# Designing a minibinder for a bacterial nucleoside diphosphate kinase regulator

The starting design is an 88-residue helical minibinder that meets its target, a bacterial nucleoside diphosphate kinase regulator, mainly through helix 3. Every structure here, and every gain, loss or tie, is a computed estimate rather than a measurement.

Target sequence: MTLKTVASDEAPPIHITSADYDLVAELAIRLEAHNPKLSALILNEIDRAHIHETSDILPDIVAIGSEVTFADGINGAERTVTLVLPGQADIEKGRISVLTSVGAGLLGMRVGSTIEWPCPDGRPRTLTILRVTPSET

Starting binder sequence: MSREELEKKYQELAKKFEELRKQMYKILDNFEETSDEEVEELIKAFENLLEEAKKYKNLSLELNTLYHSAKFELLEFKEEVEEKRKNQ

Structure prediction before any mutation:
Amino acid sequence: MTLKTVASDEAPPIHITSADYDLVAELAIRLEAHNPKLSALILNEIDRAHIHETSDILPDIVAIGSEVTFADGINGAERTVTLVLPGQADIEKGRISVLTSVGAGLLGMRVGSTIEWPCPDGRPRTLTILRVTPSET
Amino acid sequence: MSREELEKKYQELAKKFEELRKQMYKILDNFEETSDEEVEELIKAFENLLEEAKKYKNLSLELNTLYHSAKFELLEFKEEVEEKRKNQ
Repeated sequence: MTLKTVASDEAPPIHITSADYDLVAELAIRLEAHNPKLSALILNEIDRAHIHETSDILPDIVAIGSEVTFADGINGAERTVTLVLPGQADIEKGRISVLTSVGAGLLGMRVGSTIEWPCPDGRPRTLTILRVTPSET
Repeated sequence: MSREELEKKYQELAKKFEELRKQMYKILDNFEETSDEEVEELIKAFENLLEEAKKYKNLSLELNTLYHSAKFELLEFKEEVEEKRKNQ
């Protein structure tokens, strides 16, 4: 199992399309004044990312528009969400904004990867990506 | 709303959500000593604040992000509470 720590320089770079890079970079910059920690986290990850054309990225990599099934490593619960832009978010329909802690952590991850997540009870929570269904475009 | 009014509203809501988030952490850390009534009071307070924030969620990127982040946090809290109740 591969554990990814978003703030670590030793973690392998994520994989994103050039289109997703452009969108996410602009959004993170606009968010900087109000949430500098999330902005810096996102910008650091995408600035060292492997950038691909959309036709070249593997389908098991999470991109904007992807449907992602992941498991909570603490309780084993599975959740399926679609990663979307902020204006499209609706958690009751399973759509999570890329500009949230969880959304940012999913971007560019591959099936089988695990990310480490702080949770309200102070214990680290791991999220393991089980399945990615790319957008139909 | 003016840019100054939006910024004041953002800071007000962000501060209120942070206070509720701290209460969520305390409940989860001390769950065995926390009554069902205390949990439900926190959920209700969080839901009321979300209804207030919802009015502003489309007025700026930061208000949108604040709202959707908080809504996901409440969902996670409810799931954590249900899991802990199963193990009591």

Near the beginning of helix 3, the binder's Leu61 nestles among the target's Leu27, Arg30, Leu31, Pro86 and Leu99. Farther along, its Phe72 rests against the target's Arg79, Ile91, Ile96 and Val102, and several charged side chains form salt bridges. The binder's Glu7 and Tyr10, from helix 1, join its Glu62 around the target's His34.

Each candidate makes one swap in the working design, the best found up to that point.

## 1. Position 62

The binder's Glu62, in helix 3, lies against the target's His34. What happens with serine in place of Glu62?

Result: The candidate scores below the working design and is dropped. No reliable bound arrangement emerges, so its contacts cannot be read. Serine may offer too little surface to the histidine.

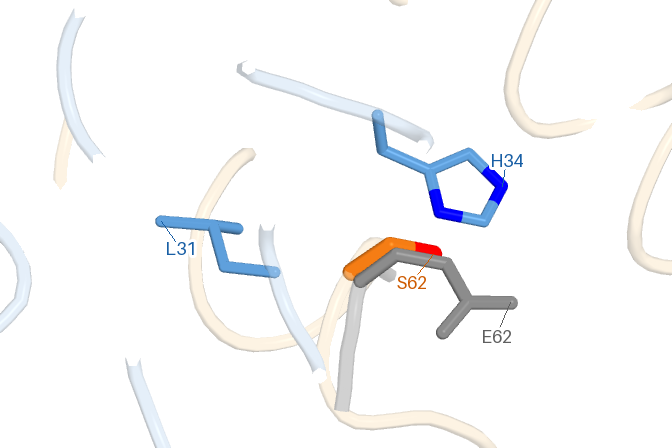
Serine in place of Glu62 near the target's Leu31 and His34, with the old side chain gray, the new one orange and target residues blue. These views use one predicted model apiece and draw its polar contacts as dashes; some don't hold up in repeat predictions, and the text doesn't count them.

## 2. Position 62

Glutamate remains against the target's His34. How does the binder fare with proline in place of Glu62?

Result: The two score about level, so glutamate stays. Proline touches the target's Leu31 as well as His34. It usually disrupts helices, but is probably tolerated here because it sits in the first turn.

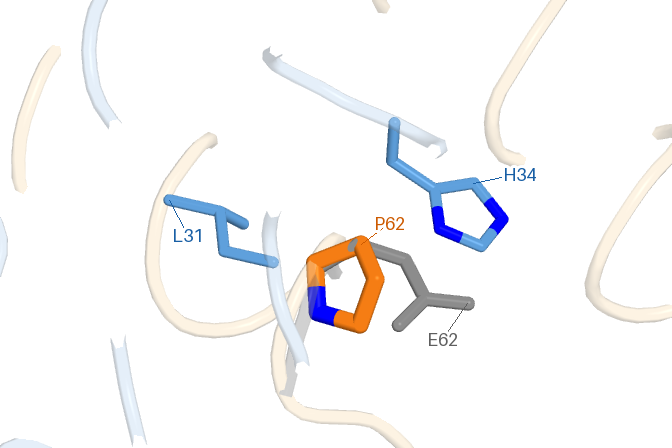
Proline in place of Glu62, with the target's Leu31 and His34.

## 3. Position 76

The binder's Glu76, in helix 3, forms a salt bridge with the target's Arg125. What does leucine in place of Glu76 do?

Result: The swap is computed to be neutral and is not kept. Leucine leans on Arg125, and this nonpolar contact may offset the lost charge pairing.

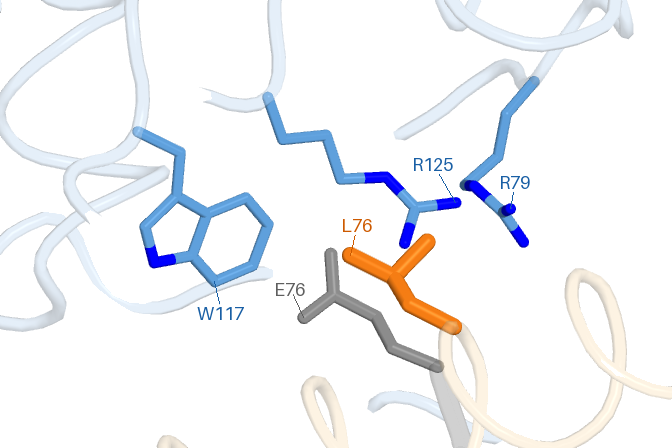
Leucine in place of Glu76, with the target's Arg79, Trp117 and Arg125.

## 4. Position 7

From helix 1, the binder's Glu7 hydrogen-bonds to the target's His34. What follows from arginine in place of Glu7?

Result: This swap is computed to be unfavorable, and Glu7 stays. The model cannot place the binder with confidence. A longer, positive side chain is plausibly a poorer partner for histidine than a carboxylate, which readily accepts hydrogen bonds.

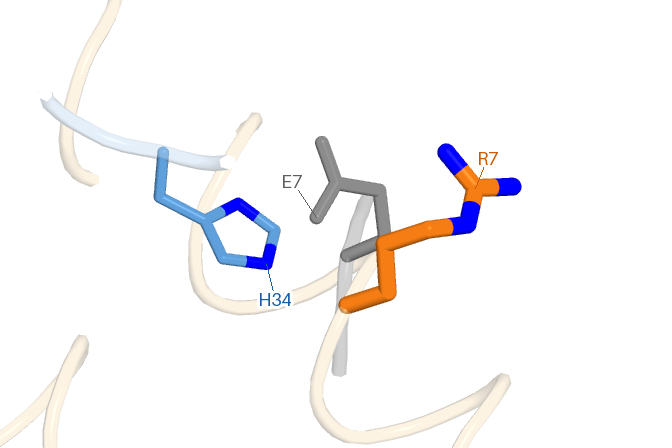
Arginine in place of Glu7, with the target's His34.

## 5. Position 28

The binder's Leu28, in helix 1, has no lasting contact with the target. How does isoleucine in place of Leu28 compare?

Result: The outcome is essentially unchanged, and leucine is retained. Isoleucine makes no consistent contact either, so the target probably has little way to distinguish these similar side chains.

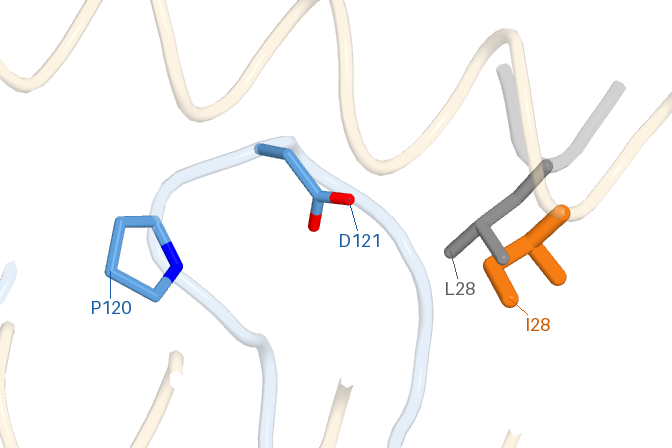
Isoleucine in place of Leu28, with the target's Pro120 and Asp121.

## 6. Position 58

The binder's Asn58 sits in the loop before helix 3 and does not consistently touch the target. What is the effect of aspartate in place of Asn58?

Result: The candidate scores above the working design and replaces it. Aspartate also stays clear of the target, so contacts do not explain the gain. An effect on the loop or on overall charge is possible.

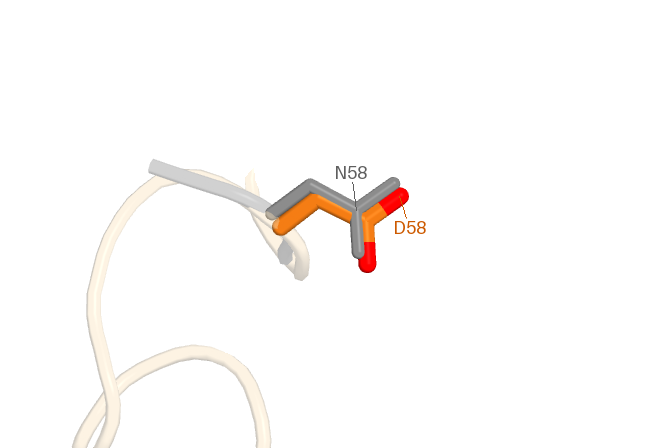
Aspartate in place of Asn58, with no target residue close enough to be drawn.

## 7. Position 65

In the working design, Thr65 of helix 3 touches the target's Leu31 and Leu99. What comes of valine in place of Thr65?

Result: The swap is computed to be favorable and is carried forward. Valine keeps those partners and a similar shape, but has a methyl where threonine has a hydroxyl, which probably suits the leucines better. The gain comes even though the binder's Glu79 moves near the target's like-charged Asp72.

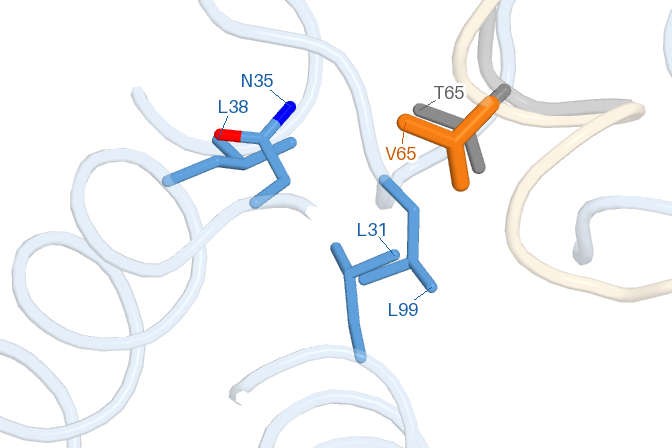
Valine in place of Thr65, with the target's Leu31, Asn35, Leu38 and Leu99.

## 8. Position 61

The binder's Leu61, in helix 3, now contacts the target's Leu27, Arg30, Pro86 and Leu99. How does the design respond to isoleucine in place of Leu61?

Result: It scores far below the working design, so leucine stays. No dependable complex is predicted. Isoleucine is similarly hydrophobic but branches closer to the backbone, which suggests that this pocket is selective for shape.

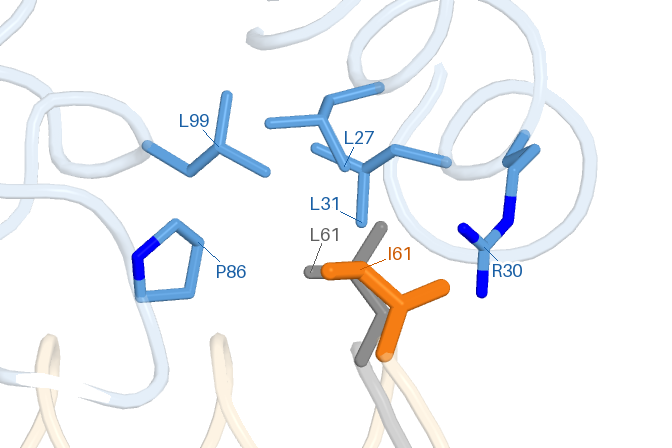
Isoleucine in place of Leu61, with the target's Leu27, Arg30, Leu31, Pro86 and Leu99.

## 9. Position 10

The binder's Tyr10, in helix 1, rests on the target's His34 and hydrogen-bonds to its backbone. What happens with leucine in place of Tyr10?

Result: Computed to be strongly unfavorable, the swap is discarded. Leucine still touches His34, but the hydrogen bond is gone. Elsewhere, the binder's Glu76 loses its packing on the target's Arg125, and its Glu79 leaves the target's Asp72. Tyrosine's ring and hydroxyl likely help hold the binder in position.

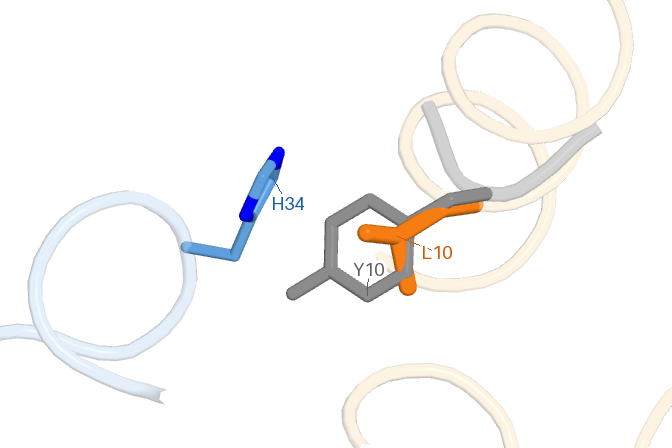
Leucine in place of Tyr10, with the target's His34.

## 10. Position 62

The working design now carries Asp58 and Val65, while its Glu62 still meets the target's His34. What does serine in place of Glu62 do in this setting?

Result: The candidate scores far below the working design and is set aside. Again the binder's placement is uncertain. The earlier gains evidently do not make up for serine here.

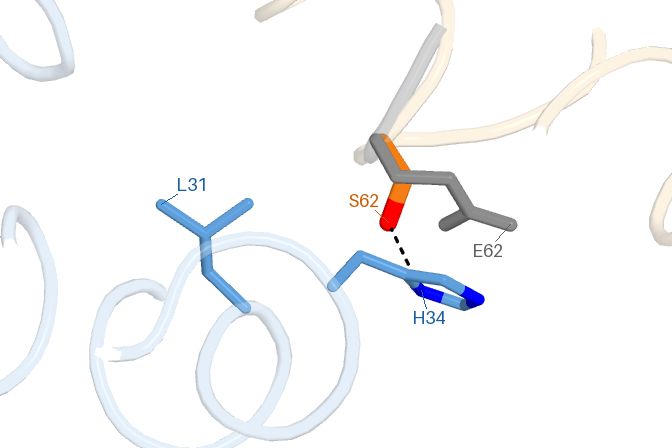
Serine in place of Glu62, with the target's Leu31 and His34.

## 11. Position 80

The binder's Glu80, late in helix 3, touches the target's Ile74. How does aspartate in place of Glu80 fare?

Result: It scores about even, and Glu80 remains. Aspartate trades the Ile74 contact for a salt bridge with the target's Arg125, while the binder's Lys71 stops packing on the target's Glu92. These changes may roughly cancel.

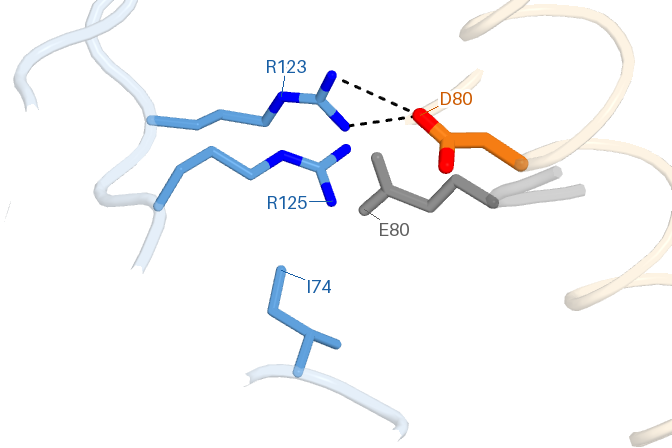
Aspartate in place of Glu80, with the target's Ile74, Arg123 and Arg125.

## 12. Position 75

In the working design, Leu75 of helix 3 only grazes the target's Arg79 and Ile91. What follows from tyrosine in place of Leu75?

Result: The swap is computed to be unfavorable, so Leu75 is kept. Tyrosine does settle against Ile91. Meanwhile, the binder's Glu76 gives up packing on the target's Arg125 and gains a salt bridge with Arg79, and the binder's Glu79 moves away from the target's Asp72. The bulky ring may shift its neighbors at a net cost.

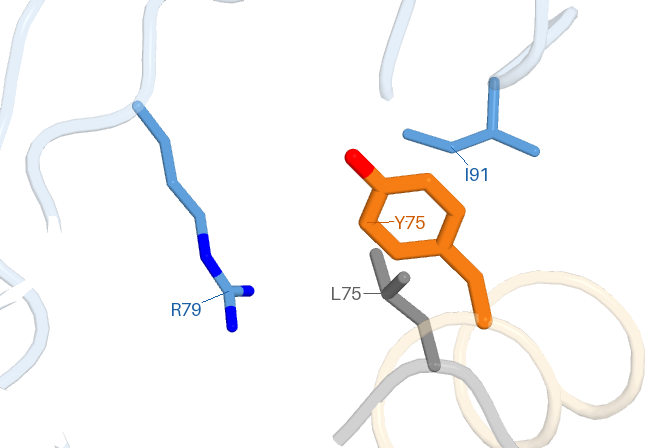
Tyrosine in place of Leu75, with the target's Arg79 and Ile91.

## 13. Position 62

The binder's Glu62 continues to lie along the target's His34. What is the effect of phenylalanine in place of Glu62?

Result: This candidate scores far below the working design and goes no further. The model finds no convincing way to seat it. Aromatic rings can stack on histidine, but this one may be too bulky for the space.

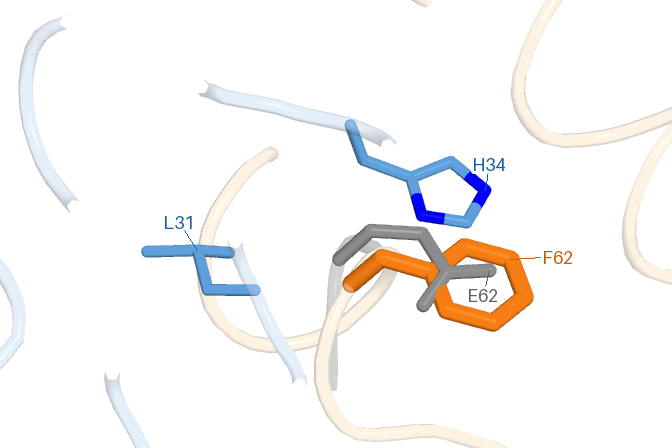
Phenylalanine in place of Glu62, with the target's Leu31 and His34.

## 14. Position 62

Glutamate's contact is still with the target's His34. How does the binder do with aspartate in place of Glu62?

Result: The change is computed to be strongly unfavorable and is not adopted. Yet aspartate both touches and hydrogen-bonds to His34, and the binder's Glu7 also comes to rest on that histidine. The binder's Glu76 loses its packing on the target's Arg125. These contacts do not explain so large a drop, though negative charge alone is evidently not enough here.

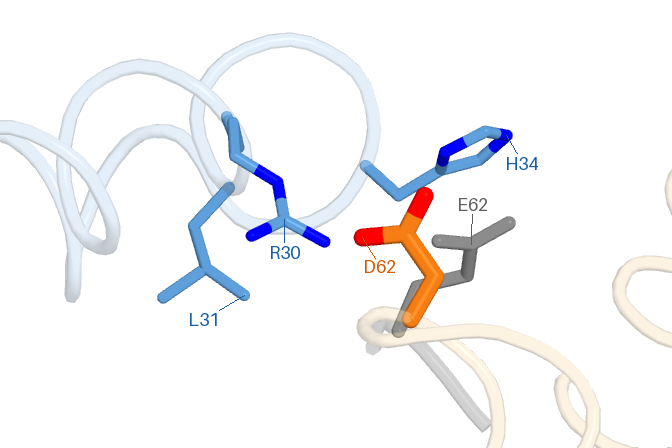
Aspartate in place of Glu62, with the target's Arg30, Leu31 and His34.

## 15. Position 62

With Asp58 and Val65 present, the binder's Glu62 sits against the target's His34. What does proline in place of Glu62 do now?

Result: The candidate scores above the working design and succeeds it. Proline keeps the His34 contact, although the binder's Glu76 no longer packs on the target's Arg125. Its rigid ring may steady the start of helix 3 while supplying a compact nonpolar surface, a combination that serine, aspartate and phenylalanine lack. The same swap was neutral earlier, so its value seems to depend on the surrounding sequence.

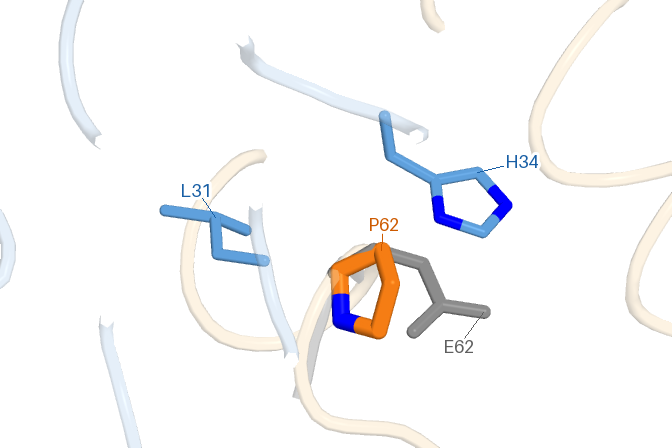
Proline in place of Glu62, with the target's Leu31 and His34.

## 16. Position 71

The binder's Lys71, in helix 3, touches the target's Ile91 and Glu92 and forms a salt bridge with the latter. What comes of alanine in place of Lys71?

Result: The swap is computed to be favorable and joins the working design. The salt bridge disappears, but alanine keeps the Ile91 contact, and the binder's Leu75 now packs on Ile91 too. A small, helix-favoring residue may let the helix sit more snugly there.

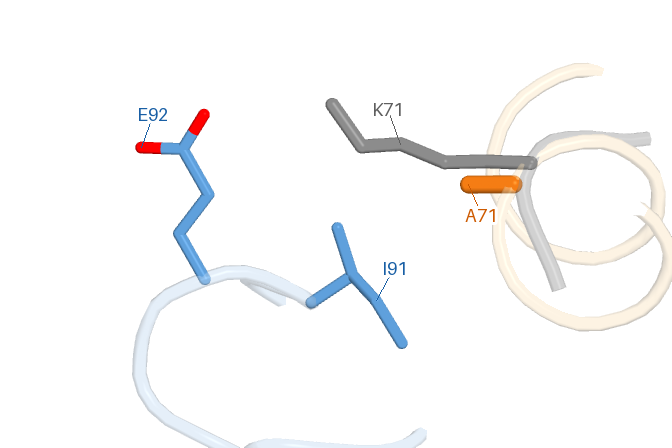
Alanine in place of Lys71, with the target's Ile91 and Glu92.

## The final design

The best design carries Asp58, Pro62, Val65 and Ala71. It scores far above the starting design, and its interface is predicted with confidence.

Final binder sequence: MSREELEKKYQELAKKFEELRKQMYKILDNFEETSDEEVEELIKAFENLLEEAKKYKDLSLPLNVLYHSAAFELLEFKEEVEEKRKNQ

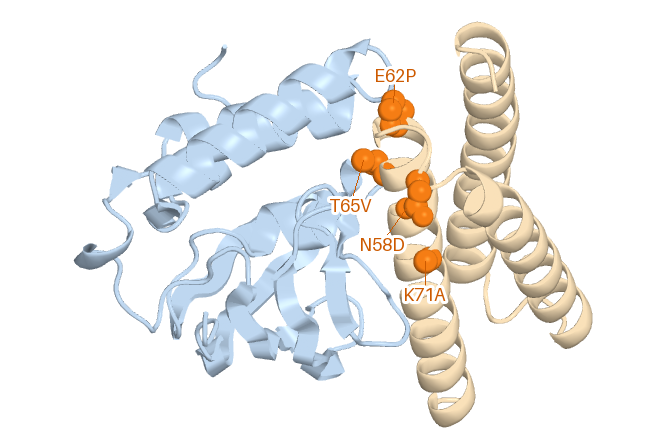
The whole final complex, with the target pale blue, the binder pale orange and the side chains that differ from the start as orange spheres.

## What this target wants from a binder

The predictions favor a nonpolar face on helix 3: leucine at 61 for the pocket by the target's Leu27 and Pro86, valine at 65 against its Leu31 and Leu99, and alanine at 71 and leucine at 75 beside its Ile91. The binder's Phe72 is also well embedded, though it was never varied.

Around the target's His34, they favor a binder with glutamate at 7, hydrogen-bonding tyrosine at 10 and, once Asp58 and Val65 are present, proline at 62. Aspartate at 58 helps without a steady contact.

Salt bridges appear more negotiable: replacing the one at binder position 76 or adding one at 80 is neutral, and the design improves when Lys71 gives way to alanine. The predictions argue against arginine at 7, leucine at 10, isoleucine at 61, tyrosine at 75, and serine, aspartate or phenylalanine at 62.